The target was the glycine cleavage system H protein.

Target sequence: MKTVAGLLYSKDHEWVKVEGNEAYIGITDFAQHALGEIVFVELPEVDDEIAQGDAFSVVESVKAASDAYSPVSGKVLEVNEELDGAPELLNEDAFANWIIKVELTNPSELEGLLSDKEYAEFCEKEA

Starting minibinder sequence: MRIVPFNEATRRRTFDRVADSFVEQLEKFAERLDEFPSGEDRERYLAEIIRRHARYFRLLAAQ

Predicted structure:
Amino acid sequence: MKTVAGLLYSKDHEWVKVEGNEAYIGITDFAQHALGEIVFVELPEVDDEIAQGDAFSVVESVKAASDAYSPVSGKVLEVNEELDGAPELLNEDAFANWIIKVELTNPSELEGLLSDKEYAEFCEKEA
Amino acid sequence: MRIVPFNEATRRRTFDRVADSFVEQLEKFAERLDEFPSGEDRERYLAEIIRRHARYFRLLAAQ
């Protein structure tokens, strides 16, 4: 199980990298392992407004499809267009290949997210 | 993230999305032929589109 120190995590296996009032969001290494060979990623639109817990993307593999849920509320600033052409980048390095970048609209929501250690412990109990 | 178990409906949906992505990328390639620095770069780009989607279709067919 791979985690990255300094990121925040949801129990839905998404990660958040906070940079000021902005954040990058992606799926964890656990999630890409569980999905298998990823062949499609549905991206949202720039300027979309997302509430905490909303599905912001769909990740599809050869054996499964899954919504990615936003750990935080925000307005989409950027989408990772590389994933349109090469969805398997999420298998290669889920933490290097963020899905969206948002402007945080409710930063207090970060307080409810898991640290890397808390997330690792959560994953151990779910296994 | 909730993983939907593989079934015929899910397989068809994923196949259709991969096929739509392939068609879209081919159409964009055809619209932008004169934007490549060289013929070699154009050929490499097209080959990558084909290679990637051939792999996806093989993986989906093996299910």

All structures and binding outcomes here are computed predictions, and none has been measured.

## Step 1: p.Met1Pro

The p.Met1Pro variant was flagged as a probably tighter binder than the starting design, which had no reliable predicted placement on the target. The new proline, in the binder's opening loop, nestled against the target's strand residues His13, Glu14 and Ile27 and its helical Ala31. A compact, rigid ring may suit this patch better than a flexible methionine. This variant became the reference, the design on which further swaps were made.

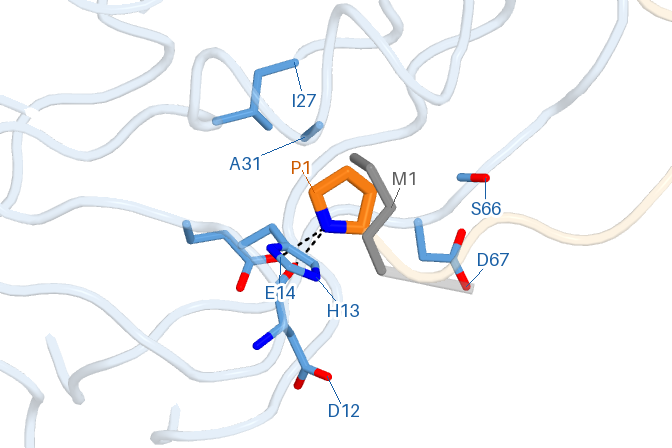
The p.Met1Pro swap, with the old side chain in gray, the new one in orange and target residues, including His13, Glu14, Ile27 and Ala31, in blue. Each close-up shows one of several predicted models, with close polar atoms joined by dashes; the text goes by what most predictions agree on, which may be fewer bonds.

## Step 2: p.Leu59Ile

The prediction marked p.Leu59Ile as strongly affinity-reducing. Leu59, in the binder's second helix, had rested against target loop residues Glu37 and Val62, but with isoleucine the binder could not be placed reliably. Isoleucine is similarly greasy but branches closer to the backbone, so shape probably mattered. Leucine stayed.

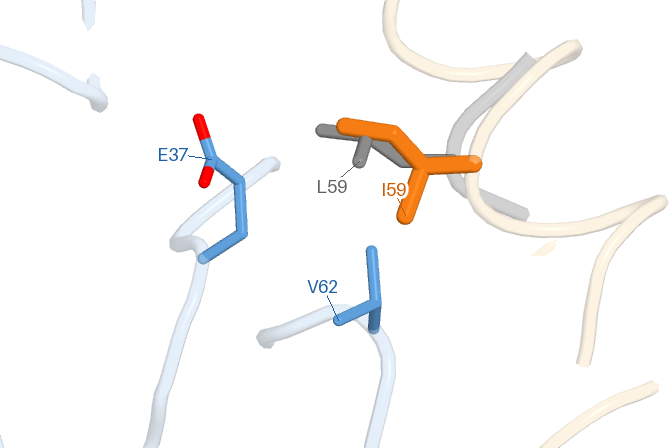
The p.Leu59Ile swap beside target Glu37 and Val62.

## Step 3: p.Tyr56Ile

The computed effect of p.Tyr56Ile on binding was negative. Tyr56, also in the binder's second helix, had lain against target Val39, Pro87 and Glu88 and hydrogen-bonded to Glu88. Isoleucine offers neither a broad ring nor a hydroxyl, which may explain why no convincing complex emerged. The swap was dropped.

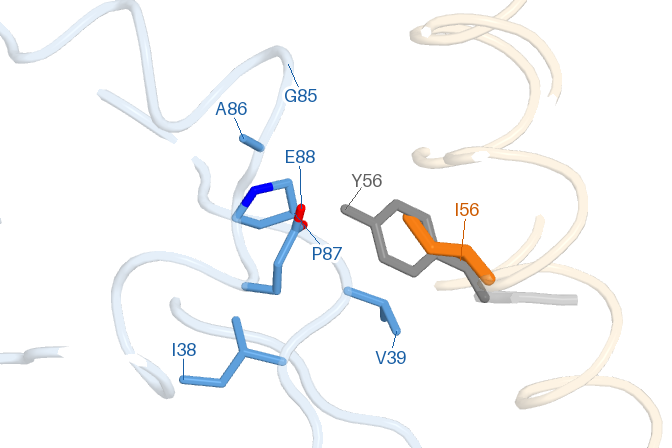
The p.Tyr56Ile swap near target Val39, Pro87 and Glu88.

## Step 4: p.Leu59Arg

Modelling p.Leu59Arg suggested poorer binding to the target. Arginine might in principle have paired with target Glu37, but the binder's position became uncertain. Together with the isoleucine result, this hinted that leucine's particular fit against target Glu37 and Val62 was worth more than a complementary charge. The reference stood.

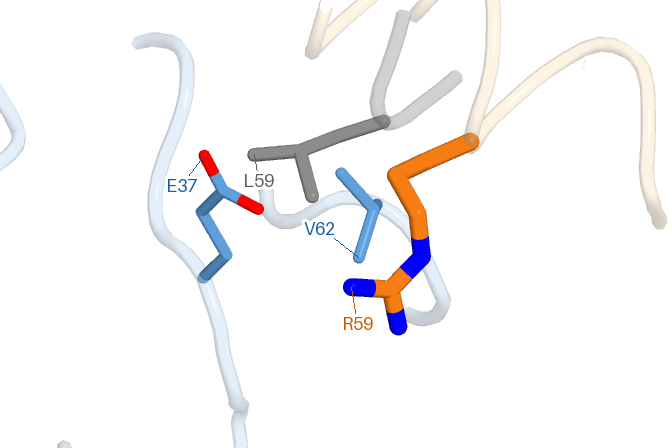
The p.Leu59Arg swap beside target Glu37 and Val62.

## Step 5: p.Asp34Gly

In the predictions, the p.Asp34Gly variant seemed to bind more strongly than the reference. Position 34, in the binder's first helix, made no consistent contact with the target as either aspartate or glycine, so the contacts did not explain the gain. Gly34 was carried forward.

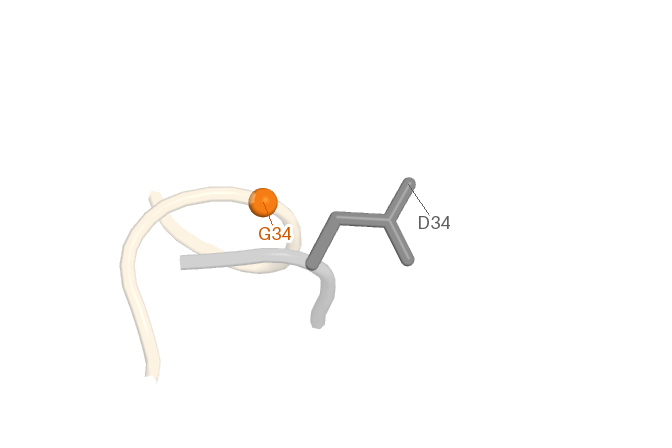
The p.Asp34Gly swap, with no target residue near enough to draw.

## Step 6: p.Phe6Met + p.Ser21Trp

With p.Phe6Met + p.Ser21Trp swapped in, the design ended up a weaker predicted binder. In the binder's opening loop, Phe6 had touched target Lys63, while Met6 reached Val62, Lys63 and Ala64 and formed a backbone-to-backbone hydrogen bond with Lys63. In its first helix, Trp21 kept serine's contact with target Phe40 and also met target Asp84, hydrogen-bonding to its backbone.

These added contacts did not account for the decline, and neither swap could be blamed alone. Both were discarded.

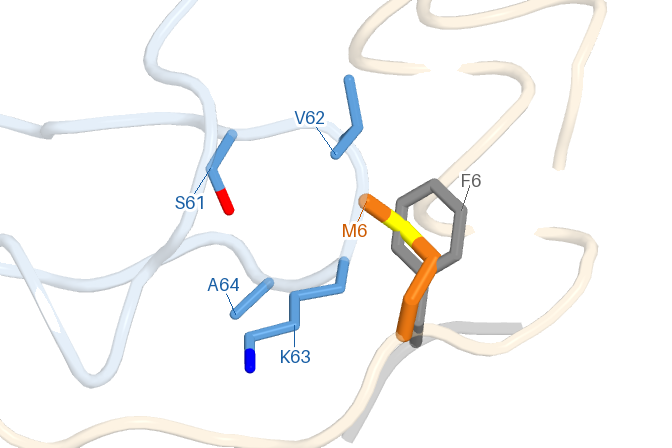
The p.Phe6Met swap alongside target Ser61, Val62, Lys63 and Ala64.

## Step 7: p.Tyr56Val

The p.Tyr56Val variant was predicted to bind far more loosely than the reference, and no dependable bound arrangement was found. Valine is probably too short to span target Val39, Pro87 and Glu88 as tyrosine did, and its side chain cannot hydrogen-bond to Glu88. The binder kept Tyr56.

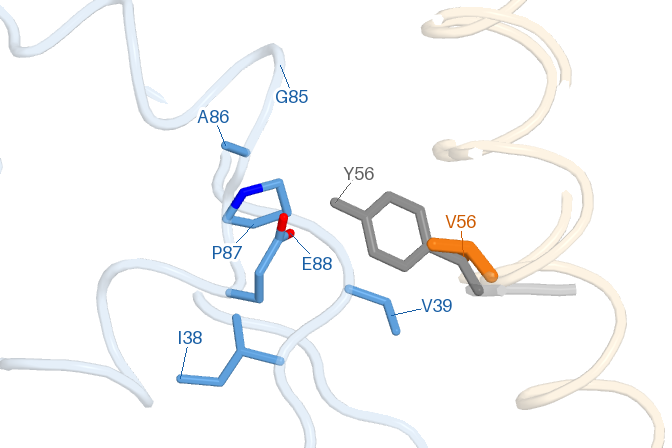
The p.Tyr56Val swap near target Val39, Pro87 and Glu88.

## Step 8: p.Arg13Pro + p.Arg17Glu

The pair p.Arg13Pro + p.Arg17Glu was computed to be sharply affinity-reducing. In the binder's first helix, Arg13 had formed a salt bridge with target Glu60, while Arg17 had bridged to target Glu42 and Glu60 and leaned on Phe40. The variant had no trustworthy placement. Proline may have distorted the helix, and glutamate may have been repelled by the acidic patch, but their effects could not be separated. Neither was kept.

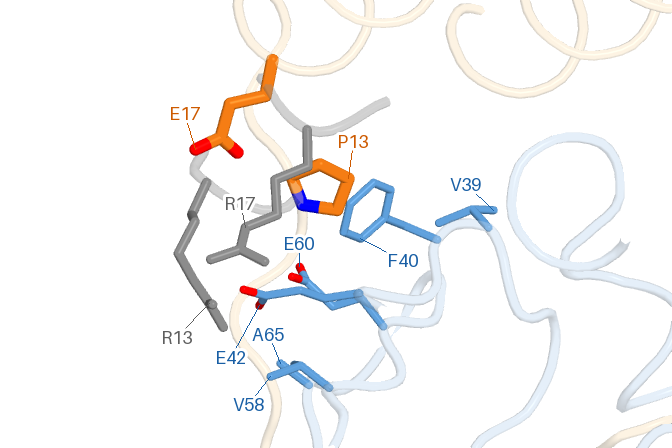
The p.Arg13Pro + p.Arg17Glu variant laid onto the earlier design's pose, near target Phe40, Glu42 and Glu60.

## Step 9: p.Arg17His

The predicted effect of p.Arg17His on binding was positive. The binder's His17 stayed against target Phe40 and replaced arginine's salt bridges to target Glu42 and Glu60 with a hydrogen bond to Glu60. Binder Arg13 also lost its bridge to that glutamate. A compact polar ring may fit these strands well enough to outweigh the lost charge pairs. His17 joined the reference.

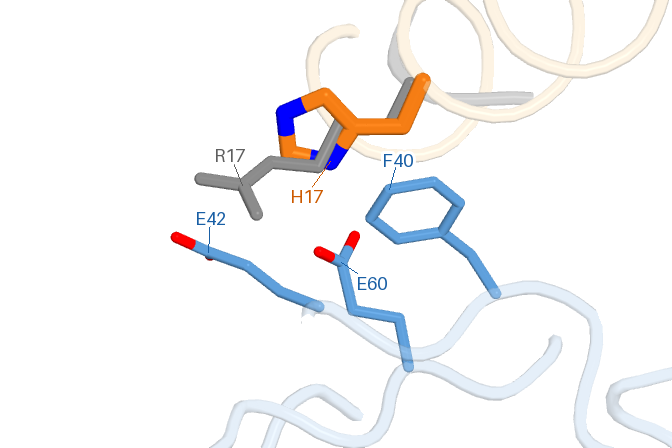
The p.Arg17His swap with target Phe40, Glu42 and Glu60.

## Step 10: p.Phe15Tyr + p.Glu24Arg

Calculations on p.Phe15Tyr + p.Glu24Arg, both in the binder's first helix, suggested better binding. Position 15 had no lasting target contact before or after. Glu24 had none either, but Arg24 formed a salt bridge with Asp84 on a target helix. That aspartate also gained a hydrogen bond from binder Gln25 and a salt bridge from binder Lys28, while binder Leu60 lost touch with target Val62.

The charge reversal was a plausible source of the gain, although it was not tested alone. Both swaps were kept.

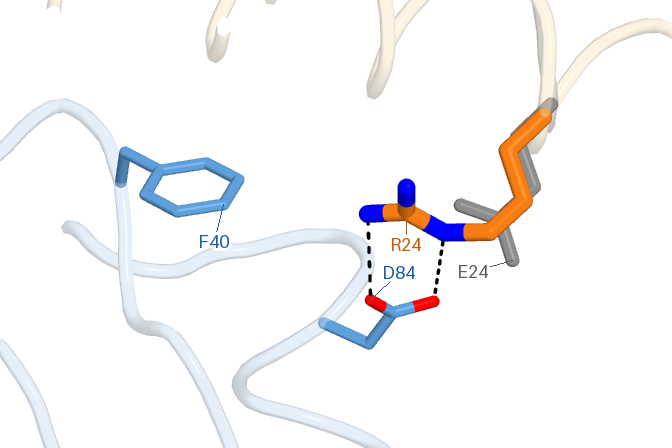
The p.Glu24Arg swap with target Phe40 and Asp84.

## Step 11: p.His17Tyr + p.Arg55Gln

As modelled, the p.His17Tyr + p.Arg55Gln variant appeared to bind much less strongly than the reference. Binder Tyr17 still lay against target Phe40 and Glu60 but lacked histidine's hydrogen bond to Glu60. In the binder's second helix, neutral Gln55 gave up arginine's salt bridge with target Glu37 and found no stable partner. Either lost polar link could have mattered, and the pair was set aside.

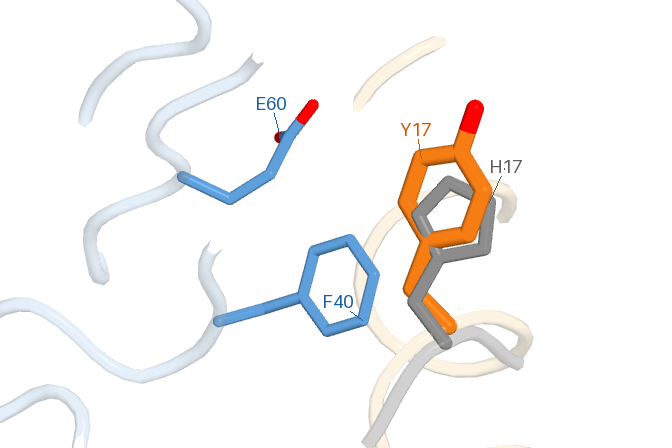
The p.His17Tyr swap beside target Phe40 and Glu60.

## Step 12: p.His53Phe

Swapping in p.His53Phe left a much weaker predicted binder. His53, in the binder's second helix, had not engaged the target consistently, yet with phenylalanine the complex could no longer be modelled with confidence. The contacts offered no explanation, though an effect on the binder's own fold was possible. Histidine stayed.

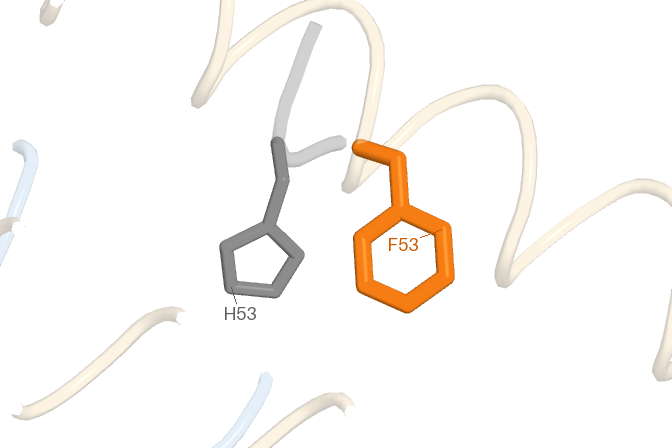
The p.His53Phe variant laid onto the earlier design's pose, with no target residue close enough to draw.

## Step 13: p.Tyr56Asp

The prediction flagged p.Tyr56Asp as probably far looser than the reference. Binder Asp56 still touched target Val39 but lost tyrosine's packing against Pro87 and Glu88, along with the hydrogen bond to Glu88. Binder Arg52 picked up packing against that glutamate, evidently without compensating. As with isoleucine and valine, losing the long aromatic side chain was the likely problem, perhaps compounded here by charge repulsion. The swap was rejected.

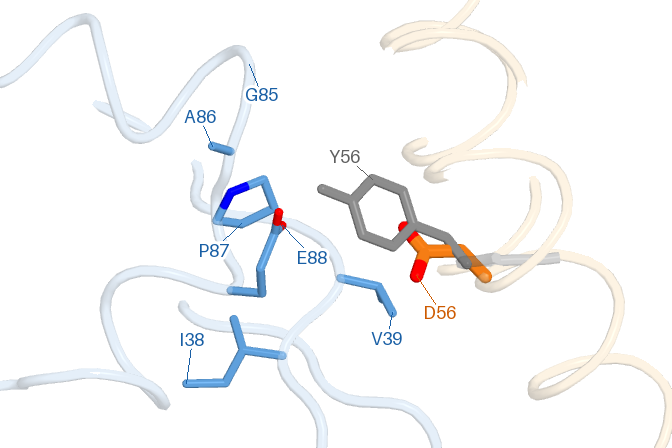
The p.Tyr56Asp swap near target Val39, Pro87 and Glu88.

## Step 14: p.Arg24Phe + p.Lys28Val

The combination p.Arg24Phe + p.Lys28Val was predicted to reduce affinity. Both original binder residues had formed salt bridges with target Asp84, and neither hydrophobic replacement held on to the target. Binder Gln25 also lost its hydrogen bond to that aspartate. This supported the idea that the site favors positive and polar partners, and the reference was unchanged.

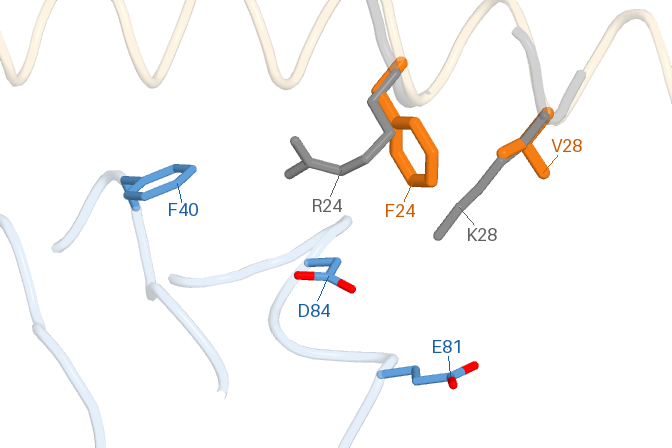
The p.Arg24Phe + p.Lys28Val swaps with target Phe40, Glu81 and Asp84.

## Step 15: p.Phe6Glu + p.Thr10Ser

Together, p.Phe6Glu + p.Thr10Ser had a positive effect on computed binding. By now, binder Phe6 lay along target residues Ser61 to Ala65, with a backbone-to-backbone hydrogen bond to Lys63. Glu6 kept that bond, packed against only Lys63 and Ala64, and sat near the like charge of target Glu60. Position 10, in the binder's first helix, made no persistent contact in either form.

Elsewhere, binder Val4 gained a backbone hydrogen bond to target Ser66, and binder Leu60 returned to target Val62. The benefit may have come from this resettling, but neither swap could be credited alone. Both entered the reference.

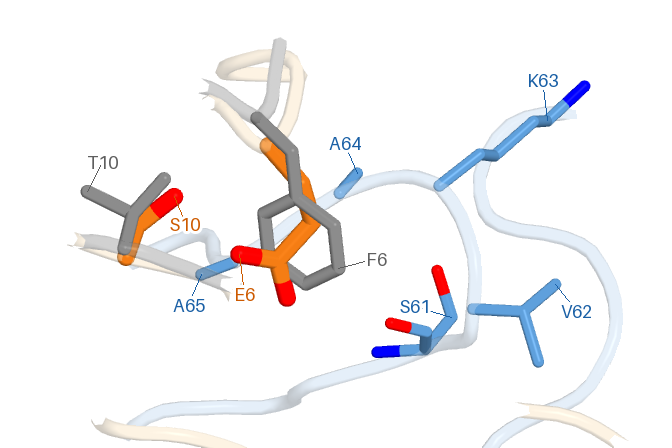
The p.Phe6Glu + p.Thr10Ser swaps with target residues Ser61 to Ala65.

## Step 16: p.Leu60Tyr

Modelling p.Leu60Tyr pointed to far poorer binding. Like leucine, tyrosine touched target Val62 from the binder's second helix, but other contacts shifted. Binder Pro1 gained packing against target Glu14 and Ser66, and binder Arg52 hydrogen-bonded to the backbone of target Gly85. Meanwhile, binder Val4 lost its bond to target Ser66, and binder Gln25 and Tyr56 stopped packing against target Gly85 and Glu88, respectively. The larger ring may have nudged the whole binder out of its preferred seat, and Leu60 was retained.

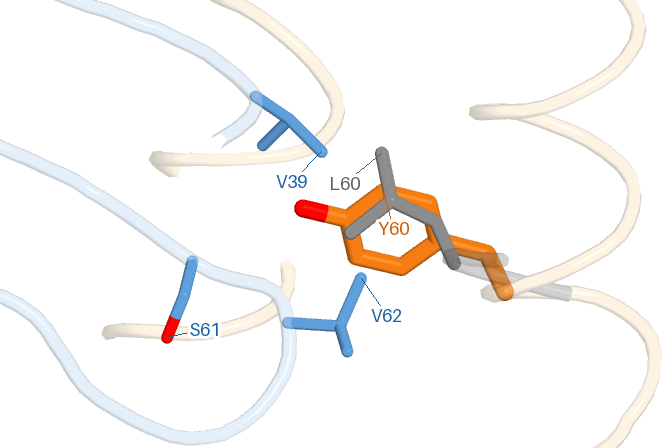
The p.Leu60Tyr swap near target Val39, Ser61 and Val62.

## The final design

The best design was the reference from step 15, carrying p.Met1Pro + p.Phe6Glu + p.Thr10Ser + p.Phe15Tyr + p.Arg17His + p.Glu24Arg + p.Asp34Gly. It had a confidently modelled interface and was predicted to bind far better than the starting design.

Final sequence: PRIVPENEASRRRTYDHVADSFVRQLEKFAERLGEFPSGEDRERYLAEIIRRHARYFRLLAAQ

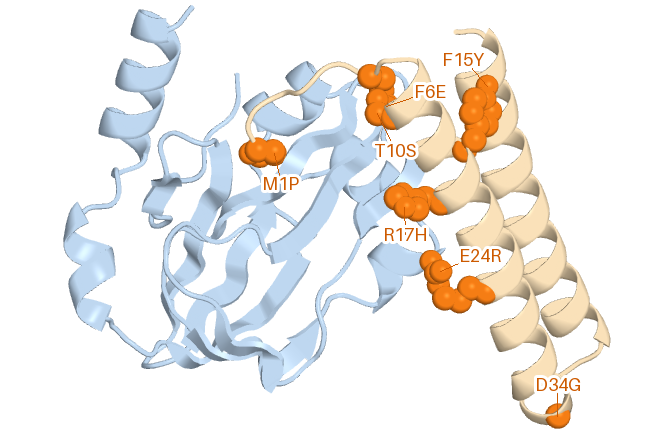
The whole final complex, with the target in pale blue, the binder in pale orange and side chains that differ from the start as orange spheres.

## What this target wants

In the binder's opening loop, the predictions favored proline at position 1, against target His13, Ile27 and Ala31. Binder positions 4 and 6 supplied backbone hydrogen bonds, and position 6 did not need an aromatic ring.

Along the first helix, they favored histidine at 17, able to touch target Phe40 while hydrogen-bonding to Glu60, and a positive and polar cluster of binder Arg24, Gln25 and Lys28 around target Asp84. Glycine at 34 helped for reasons that remained unclear.

On the second helix, the clearest preference was tyrosine at 56, spanning target Val39, Pro87 and Glu88. Leucines at 59 and 60 suited target Val62, while binder Arg52 and Arg55 paired with target Glu88 and Glu37, respectively.

The predictions argued against smaller side chains at binder position 56, isoleucine or arginine at 59, tyrosine at 60 and phenylalanine at 53. They also disfavored, though only as tested in pairs, Met6 with Trp21, Pro13 with Glu17, Tyr17 with Gln55, and hydrophobic residues in place of the positive charges at 24 and 28.